Substitutions in a nanobody against an HTH cro/C1-type domain-containing protein

The target was an HTH cro/C1-type domain-containing protein from Bacillota.

Target sequence, possibly a single domain: MTDTLEIKKIIRMKGFTLDTLSKKIGISRTSLSYKINNIVEFNAQEIKHIQKILELSNEQRDHIFFAEAVDK

Starting nanobody, numbered sequentially along the chain: QVQLVESGGGLVQAGGSLRLSCAASGSISSSSNTGWYRQAPGKQRELVATILSDGEIHYADSVKGRFTISRDNAKNTVYLQMNSLKPEDTAVYYCRHIERRRGRYASYWGQGTQVTVSS

Structure prediction before any mutation:
């Protein structure tokens, strides 16, 4: 699951909108919105691409895209 | 822990209406998304409607204009008003709750409520 609050913050800080980021990834704005809000999951290729575009460290990537609670 | 209870399903004739309720028990985070999904026999579960924590609402194209999702925060309940029902709307309807707690995310599902639309 994706940390919706944190990724939205980073997108704004890096000067992107959902529209401009979705174009760079190659998906629709609606599809990006669904994935950010956990309606649909990101695939591994999308995660890697977003990590590159937003300049995320491996730690930030894992914190954002693997945000599910463990054993709860 | 959050438990979800769906109600309001049943048998209805085509063109009729039903109102589904999803009541949450336990403590709920204000940073939560709640939605309705449905699964017909032999098909994958699909999104019907969802309401996000900021109030943004999304509908599947197949139900847009006929179904309305709403939330009553005082009762911790989300509703799905289903109008102009079609036989194709026949499915088990599931409530899903996604919330953020302590920087982590959890997803909860109800047990489902049957909706049957006769022609």
């Amino acid at each position: 699951m994706t940390d919706t609050l944190e990724i939205k913050k980073i997108i704004r800080m890096k000067g992107f909108t959902l529209d401009t980021l979705s174009k760079k990834i190659g998906i629709s704005r609606t599809s990006l919105s669904y994935k950010i809000n956990n309606i649909v999951e990101f695939n591994a290729q999308e995660i890697k691409h977003i990590q590159k575009i937003l300049e995320l460290s491996n730690e930030q990537r894992d914190h954002i895209f693997f945000a599910e609670a463990v054993d709860k | 822990q959050v438990q979800l209870v769906e109600s309001g399903g049943g048998l209805v004739q085509a063109g009729g209406s039903l109102r589904l309720s999803c009541a949450a028990s336990g403590s709920i985070s204000s940073s939560s998304n709640t939605g309705w999904y449905r699964q017909a026999p032999g098909k994958q579960r699909e999104l019907v409607a969802t309401i996000l924590s900021d109030g943004e609402i999304h509908y599947a194209d197949s139900v847009k204009g006929r179904f309305t999702i709403s939330r009553d925060n005082a009762k911790n309940t989300v509703y799905l008003q289903m109008n102009s029902l079609k036989p194709e709307d026949t499915a088990v309807y599931y409530c899903r709750h996604i919330e953020r707690r302590r920087g982590r995310y959890a997803s909860y599902w109800g047990q489902g409520t049957q909706v049957t639309v006769s022609s």

All structures and binding effects described here were computed, and none was measured in an experiment.

The first step changed R to S at position 104, in the binder's CDR3 loop. In its presence, predicted binding appeared greatly diminished. R104 had hydrogen-bonded to the backbone of target F66 and E68 and rested against A67, E68 and A69. The serine variant could not be placed reliably, perhaps because so short a side chain could not cover that target loop. The starting design remained the parent, the design on which the next step was built.

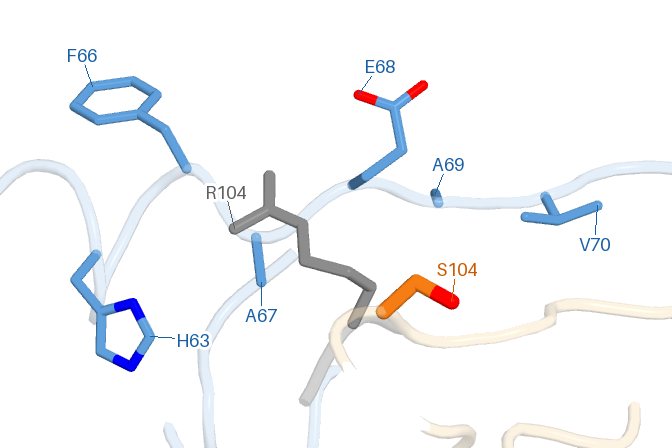
R to S at position 104, with the old side chain gray, the new one orange, and target residues, including F66 to A69, blue. Only one of the repeated predictions is pictured each time, with dashes for its possible hydrogen bonds; the discussion ignores those that don't recur across predictions.

The second step combined N to Q at position 33, in CDR1, with R to L at position 104. According to the structural model, the pair increased binding. Q33 kept the hydrogen bond to the backbone of target N37. L104 gave up arginine's hydrogen bonds but still lay against target A67 and A69, while binder I98 lost contact with target N38. Nonpolar contact with the alanines apparently sufficed at 104, though neither substitution could be credited alone. This design became the parent.

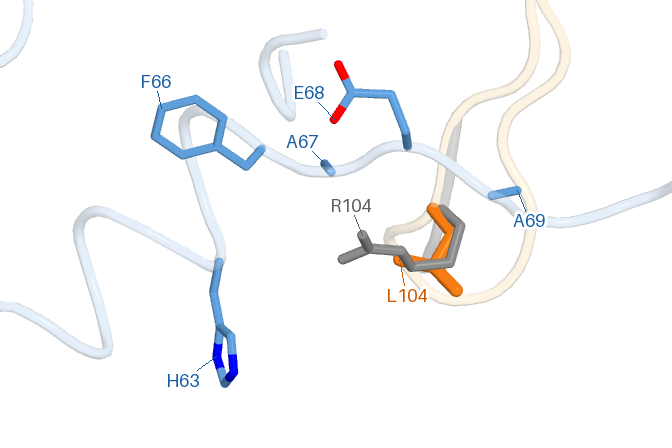
R to L at position 104, beside target F66, A67, E68 and A69.

Under Q to D at position 33, predicted binding was severely impaired. Glutamine had bonded to the backbone of target N37, whereas the variant had no dependable binding geometry. Aspartate is shorter, is negatively charged and lacks the amide donor shared by asparagine and glutamine, so it may have been a poor partner for that backbone.

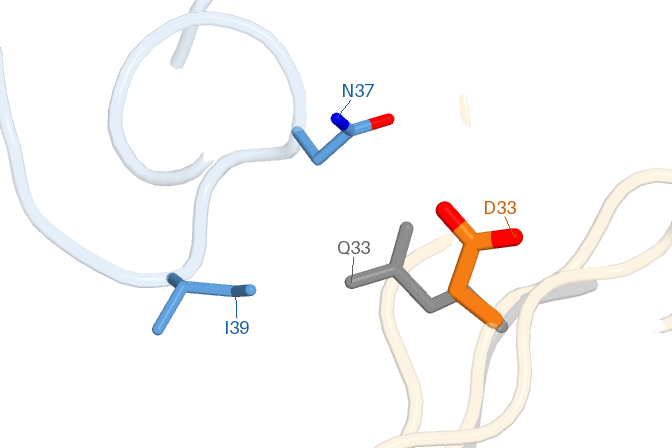
Q to D at position 33, overlaid on the parent's pose near target N37 and I39.

When Y to N was applied at position 105, in CDR3, computed binding went down sharply. Y105 had packed against target M1 and D3, hydrogen-bonded to D3 and the T4 backbone, and paired its own backbone with those of A67 and A69. No trustworthy complex emerged with asparagine, which was probably too small to bridge the two ends of the target chain.

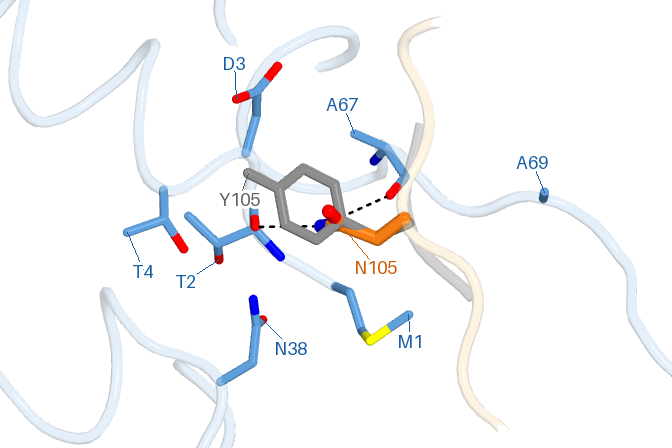
Y to N at position 105, among target M1 to T4, A67 and A69.

Next came E to Q at position 99 and A to S at position 106, both in CDR3. Against the parent, the prediction was stronger binding. Residue 99 had no steady target contact in either form, and residue 106 only grazed target M1 and A69 throughout. Binder Y105 gained packing against target A67, but the contacts did not clearly explain the improvement. Both substitutions were carried forward.

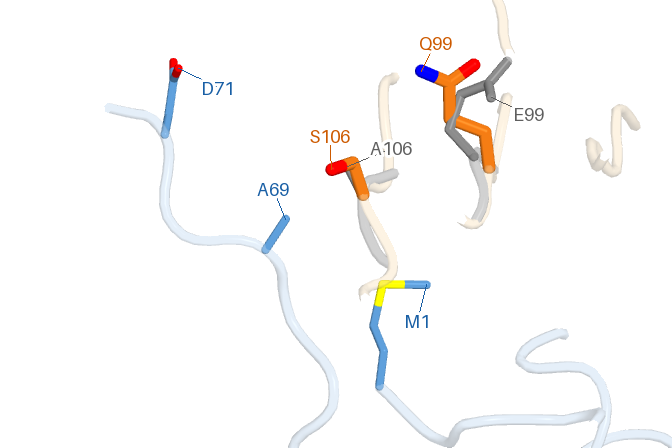
E to Q at position 99 and A to S at position 106, with target M1, A69 and D71.

In the presence of I to L at position 98 and L to I at position 104, modelled binding appeared diminished. In CDR3, L98 kept the contact with target M1 and added N38. I104 held target A69 but lost A67, and binder Y105 lost its backbone bond to A67. Isoleucine branches close to the backbone and may have fitted this loop less well, although its effect was not isolated. Neither change was kept.

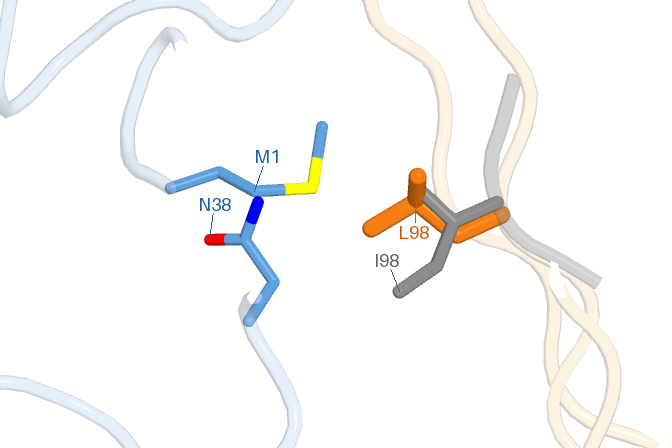
I to L at position 98, beside target M1 and N38.

The next step paired Y to F at position 105 with S to N at position 106. According to the model, this greatly decreased binding. The parent's Y105 network and light S106 contacts gave way to an uncertain placement. Phenylalanine keeps the ring but lacks the hydroxyl, which suggested a role for side-chain hydrogen bonding near target D3 and T4, though N106 could also have contributed.

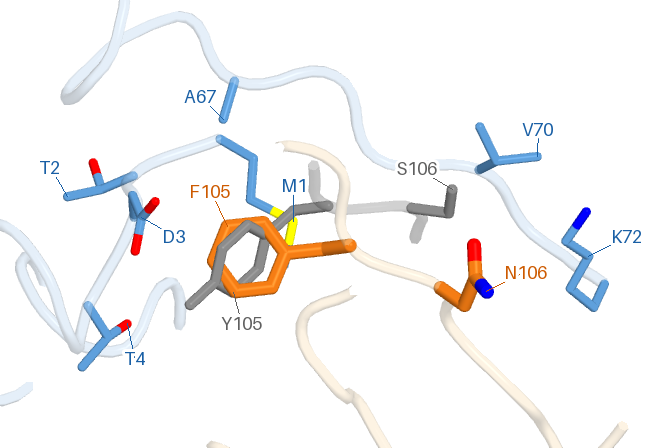
Y to F at position 105 and S to N at position 106, with target M1 to T4, A67 and V70.

Under R to Y at position 100, in CDR3, together with Y to F at position 105, expected binding was heavily impaired. R100 had formed a salt bridge with target D3 and leaned on L5. The variant found no convincing fit, plausibly because both the positive charge and the hydroxyl facing this acidic patch were gone.

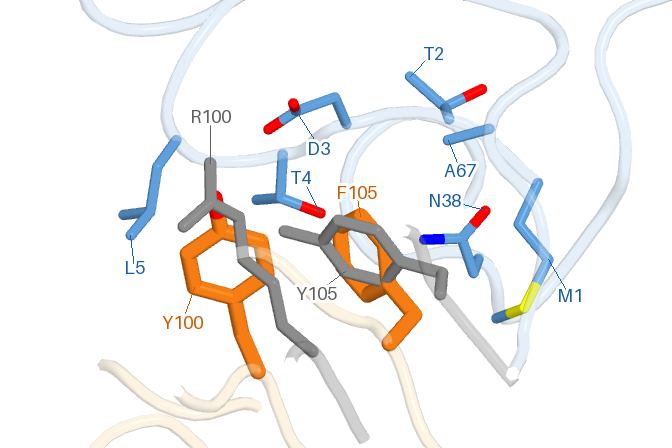
R to Y at position 100 and Y to F at position 105, near target M1 to L5.

When L to M at position 52, in CDR2, and Y to S at position 105 were applied, predicted binding fell steeply. L52 had rested on target N37, and the new contacts could not be established. Serine offers a hydroxyl without tyrosine's reach or flat packing surface, a likely cause that could not be separated from the methionine.

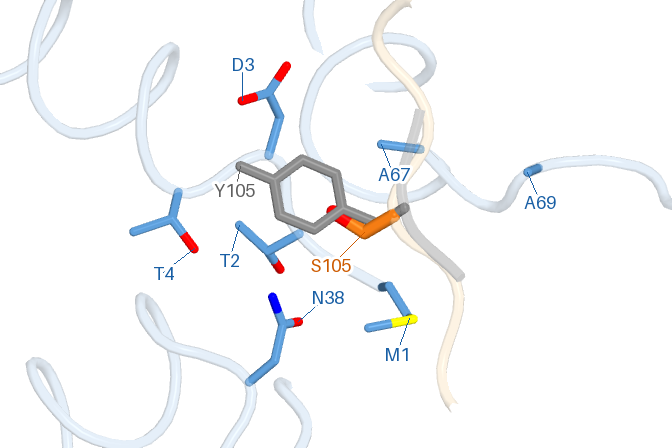
Y to S at position 105, overlaid on the parent's pose among target M1 to T4, A67 and A69.

Another step made L to Y at position 52 and L to K at position 104. Compared with the parent, modelled binding was far weaker. The leucines had covered target N37 and the A67 and A69 pair, respectively, and the variant had no reliable docking position. Extra bulk at 52 or poorer packing by lysine could have been responsible. Charge alone was a doubtful explanation, since arginine had been accommodated at 104.

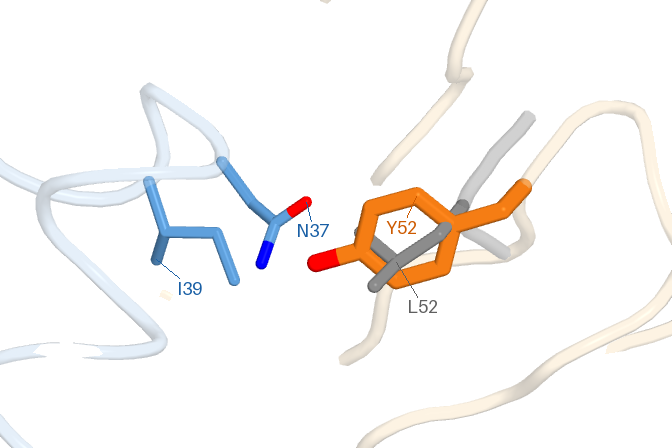
L to Y at position 52, overlaid on the parent's pose beside target N37 and I39.

With T to V at position 50, in CDR2, and R to L at position 100, predicted binding appeared diminished. Valine, similar in shape to threonine, kept the packing against target I39. L100 lost the salt bridge to target D3 and only brushed L5. Binder Y105 also lost its hydrogen bond to target D3 and its contacts with A67, suggesting that arginine had helped organize the neighbouring interface. The parent was retained.

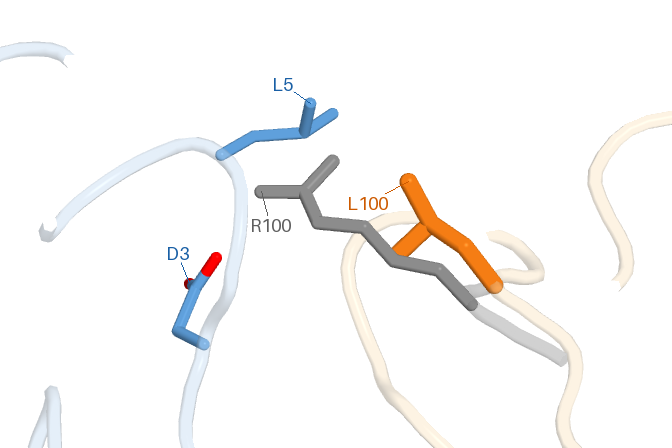
R to L at position 100, with target D3 and L5.

According to the structural model, G to A at position 103, in CDR3, left binding essentially unaffected. Both residues only skimmed target D3 and A67, so the added methyl group apparently found little to do. Binder framework residue Y37 lost a hydrogen bond to the backbone of target I39 without evident cost. The parent kept its glycine.

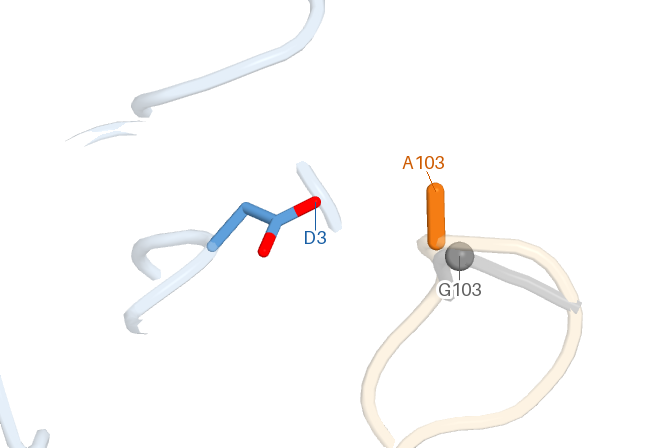
G to A at position 103, near target D3.

Under L to F at position 104, computed binding was impaired. Phenylalanine touched target A69 but no longer A67, and binder H58 lost its packing against target Y34. A larger hydrophobic side chain thus did not help, and shape probably mattered, since leucine reached both alanines while isoleucine and phenylalanine each reached one.

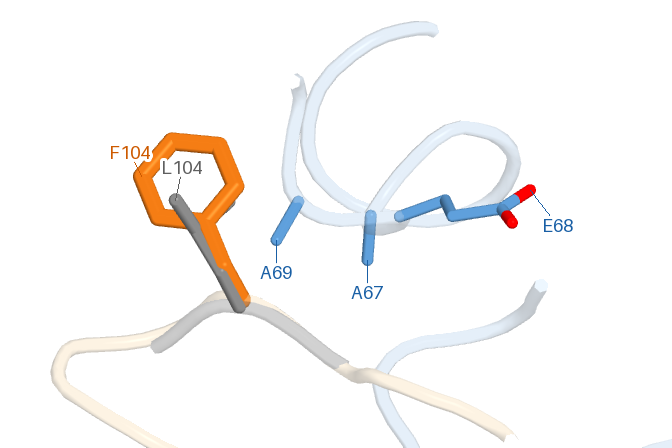
L to F at position 104, beside target A67, E68 and A69.

When Q to E at position 33 and L to F at position 52 were applied, expected binding dropped a long way. Both parent residues had engaged target N37, and the variant's placement was unresolved. Glutamate has glutamine's length without its donor, echoing the aspartate result, but a ring at 52 might also have crowded the site.

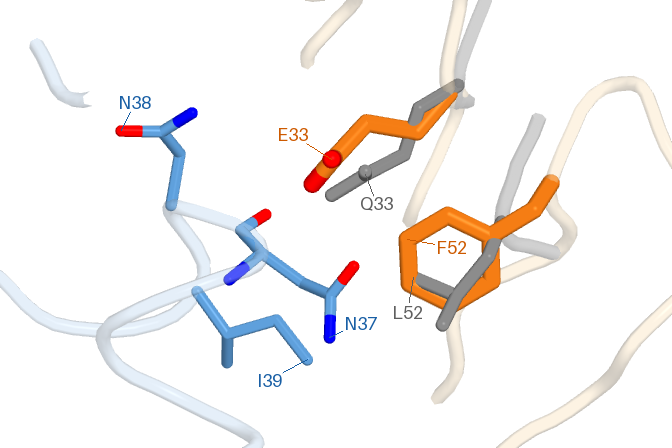
Q to E at position 33 and L to F at position 52, overlaid on the parent's pose near target N37 to I39.

Then came D to W at position 54, in CDR2, with Y to Q at position 105. Against the parent, predicted binding was much weaker. Residue 54 traded a glancing contact with target K8 for one with N37. Q105 touched target M1 and hydrogen-bonded to T2 and T4, but lost D3, A67 and A69. Binder L52 and H58 gained contact with target I39, while binder L47, L52 and I98 lost target Y34, N37 and M1, respectively. The new contacts seemingly could not replace tyrosine's bridge, though tryptophan's share was unknown.

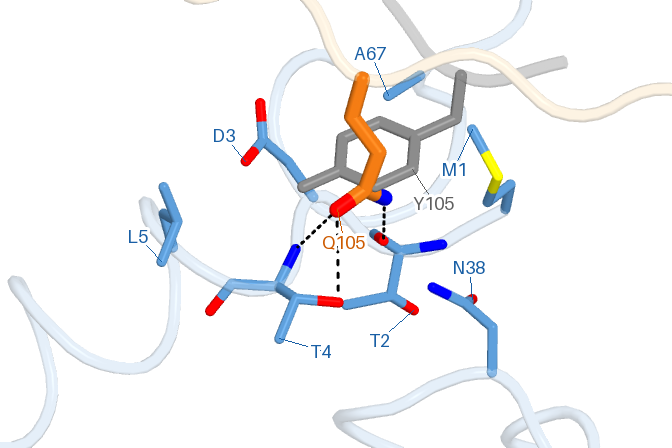
Y to Q at position 105, among target M1 to L5, N38 and A67.

In the presence of R to P at position 100 and L to H at position 104, modelled binding appeared drastically diminished. No credible arrangement replaced the parent's contacts with target D3, L5, A67 and A69. Proline cannot form a salt bridge and restricts the backbone, while histidine brings a polar ring to a site that faced alanines, so either could have unsettled CDR3.

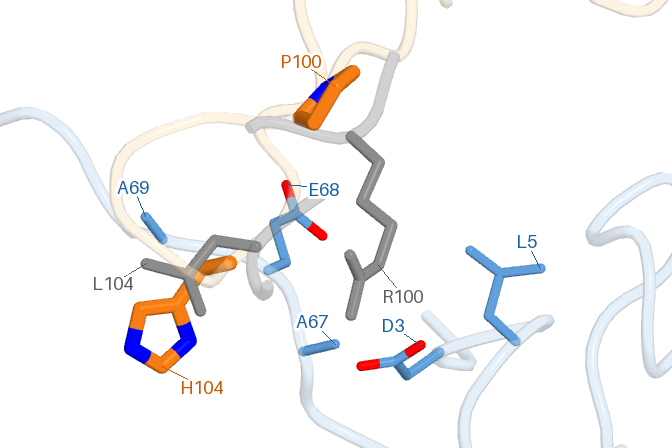
R to P at position 100 and L to H at position 104, with target D3, L5 and A67 to A69.

According to the model, H to I at position 58, in CDR2, increased binding. Both side chains lay against target Y34, and nonpolar isoleucine may have suited its aromatic ring better. The contacts alone did not explain the gain, since binder Y37 lost its bond to the target I39 backbone and binder Y105 lost its packing against target A67. This design became the parent.

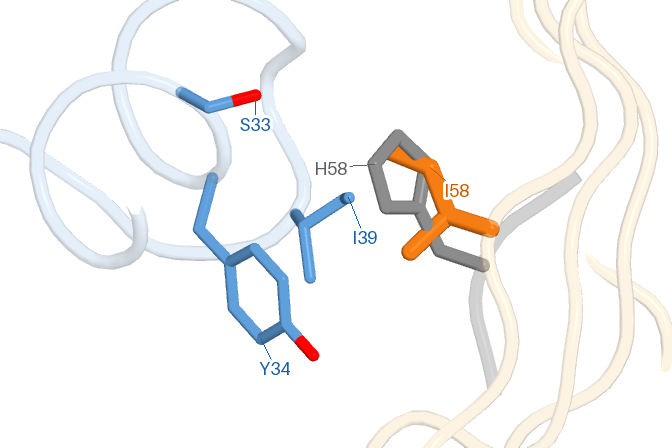
H to I at position 58, beside target S33, Y34 and I39.

Under L to R at position 52 and R to N at position 96, in CDR3, predicted binding was severely impaired. L52 had covered target N37, and R96 had bonded to the backbone of target N38. The variant could not be positioned with confidence. A long charged residue may have disturbed the first contact, or asparagine may have fallen short of the second.

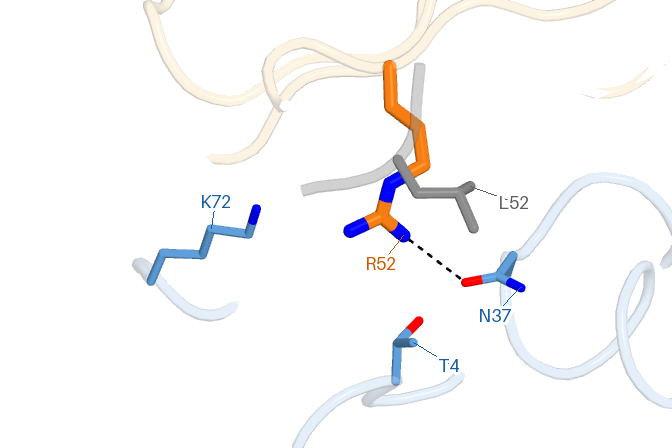
L to R at position 52, with target T4, N37 and K72.

The best design overall carried N to Q at position 33, H to I at 58, E to Q at 99, R to L at 104 and A to S at 106. It was predicted to bind far better than the starting nanobody, with moderate confidence in its interface.

Final sequence: QVQLVESGGGLVQAGGSLRLSCAASGSISSSSQTGWYRQAPGKQRELVATILSDGEIIYADSVKGRFTISRDNAKNTVYLQMNSLKPEDTAVYYCRHIQRRRGLYSSYWGQGTQVTVSS

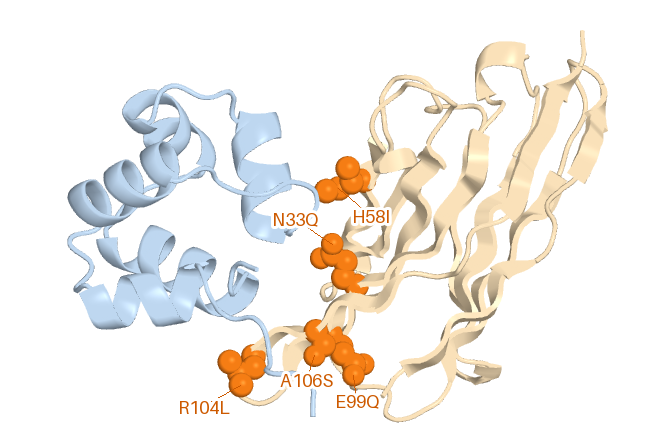
The final complex, with the target pale blue, the binder pale orange and side chains that differ from the start as orange spheres.

The predictions favored a binder whose CDR3 joined the two ends of the target chain. Tyrosine at 105 was central, engaging target M1 and D3 to L5 while its backbone paired with A67 and A69. Beside it, the favored residues were arginine at 100 for the charge of target D3 and leucine at 104 for the two alanines, with binder I98 and S107 against target M1. Around target N37 and N38, the predictions favored hydrogen-bond donors, an amide at 33 and arginine at 96, alongside leucine at 52. Target Y34 and I39 were met by the largely nonpolar surfaces of binder Y37, L47 and I58.

The single substitutions that the predictions disfavored were aspartate at 33, serine or phenylalanine at 104, and asparagine at 105. Every other replacement of binder Y105, and every replacement of L52, R96 or R100, also lowered predicted binding, although those came in pairs and their individual costs remained uncertain.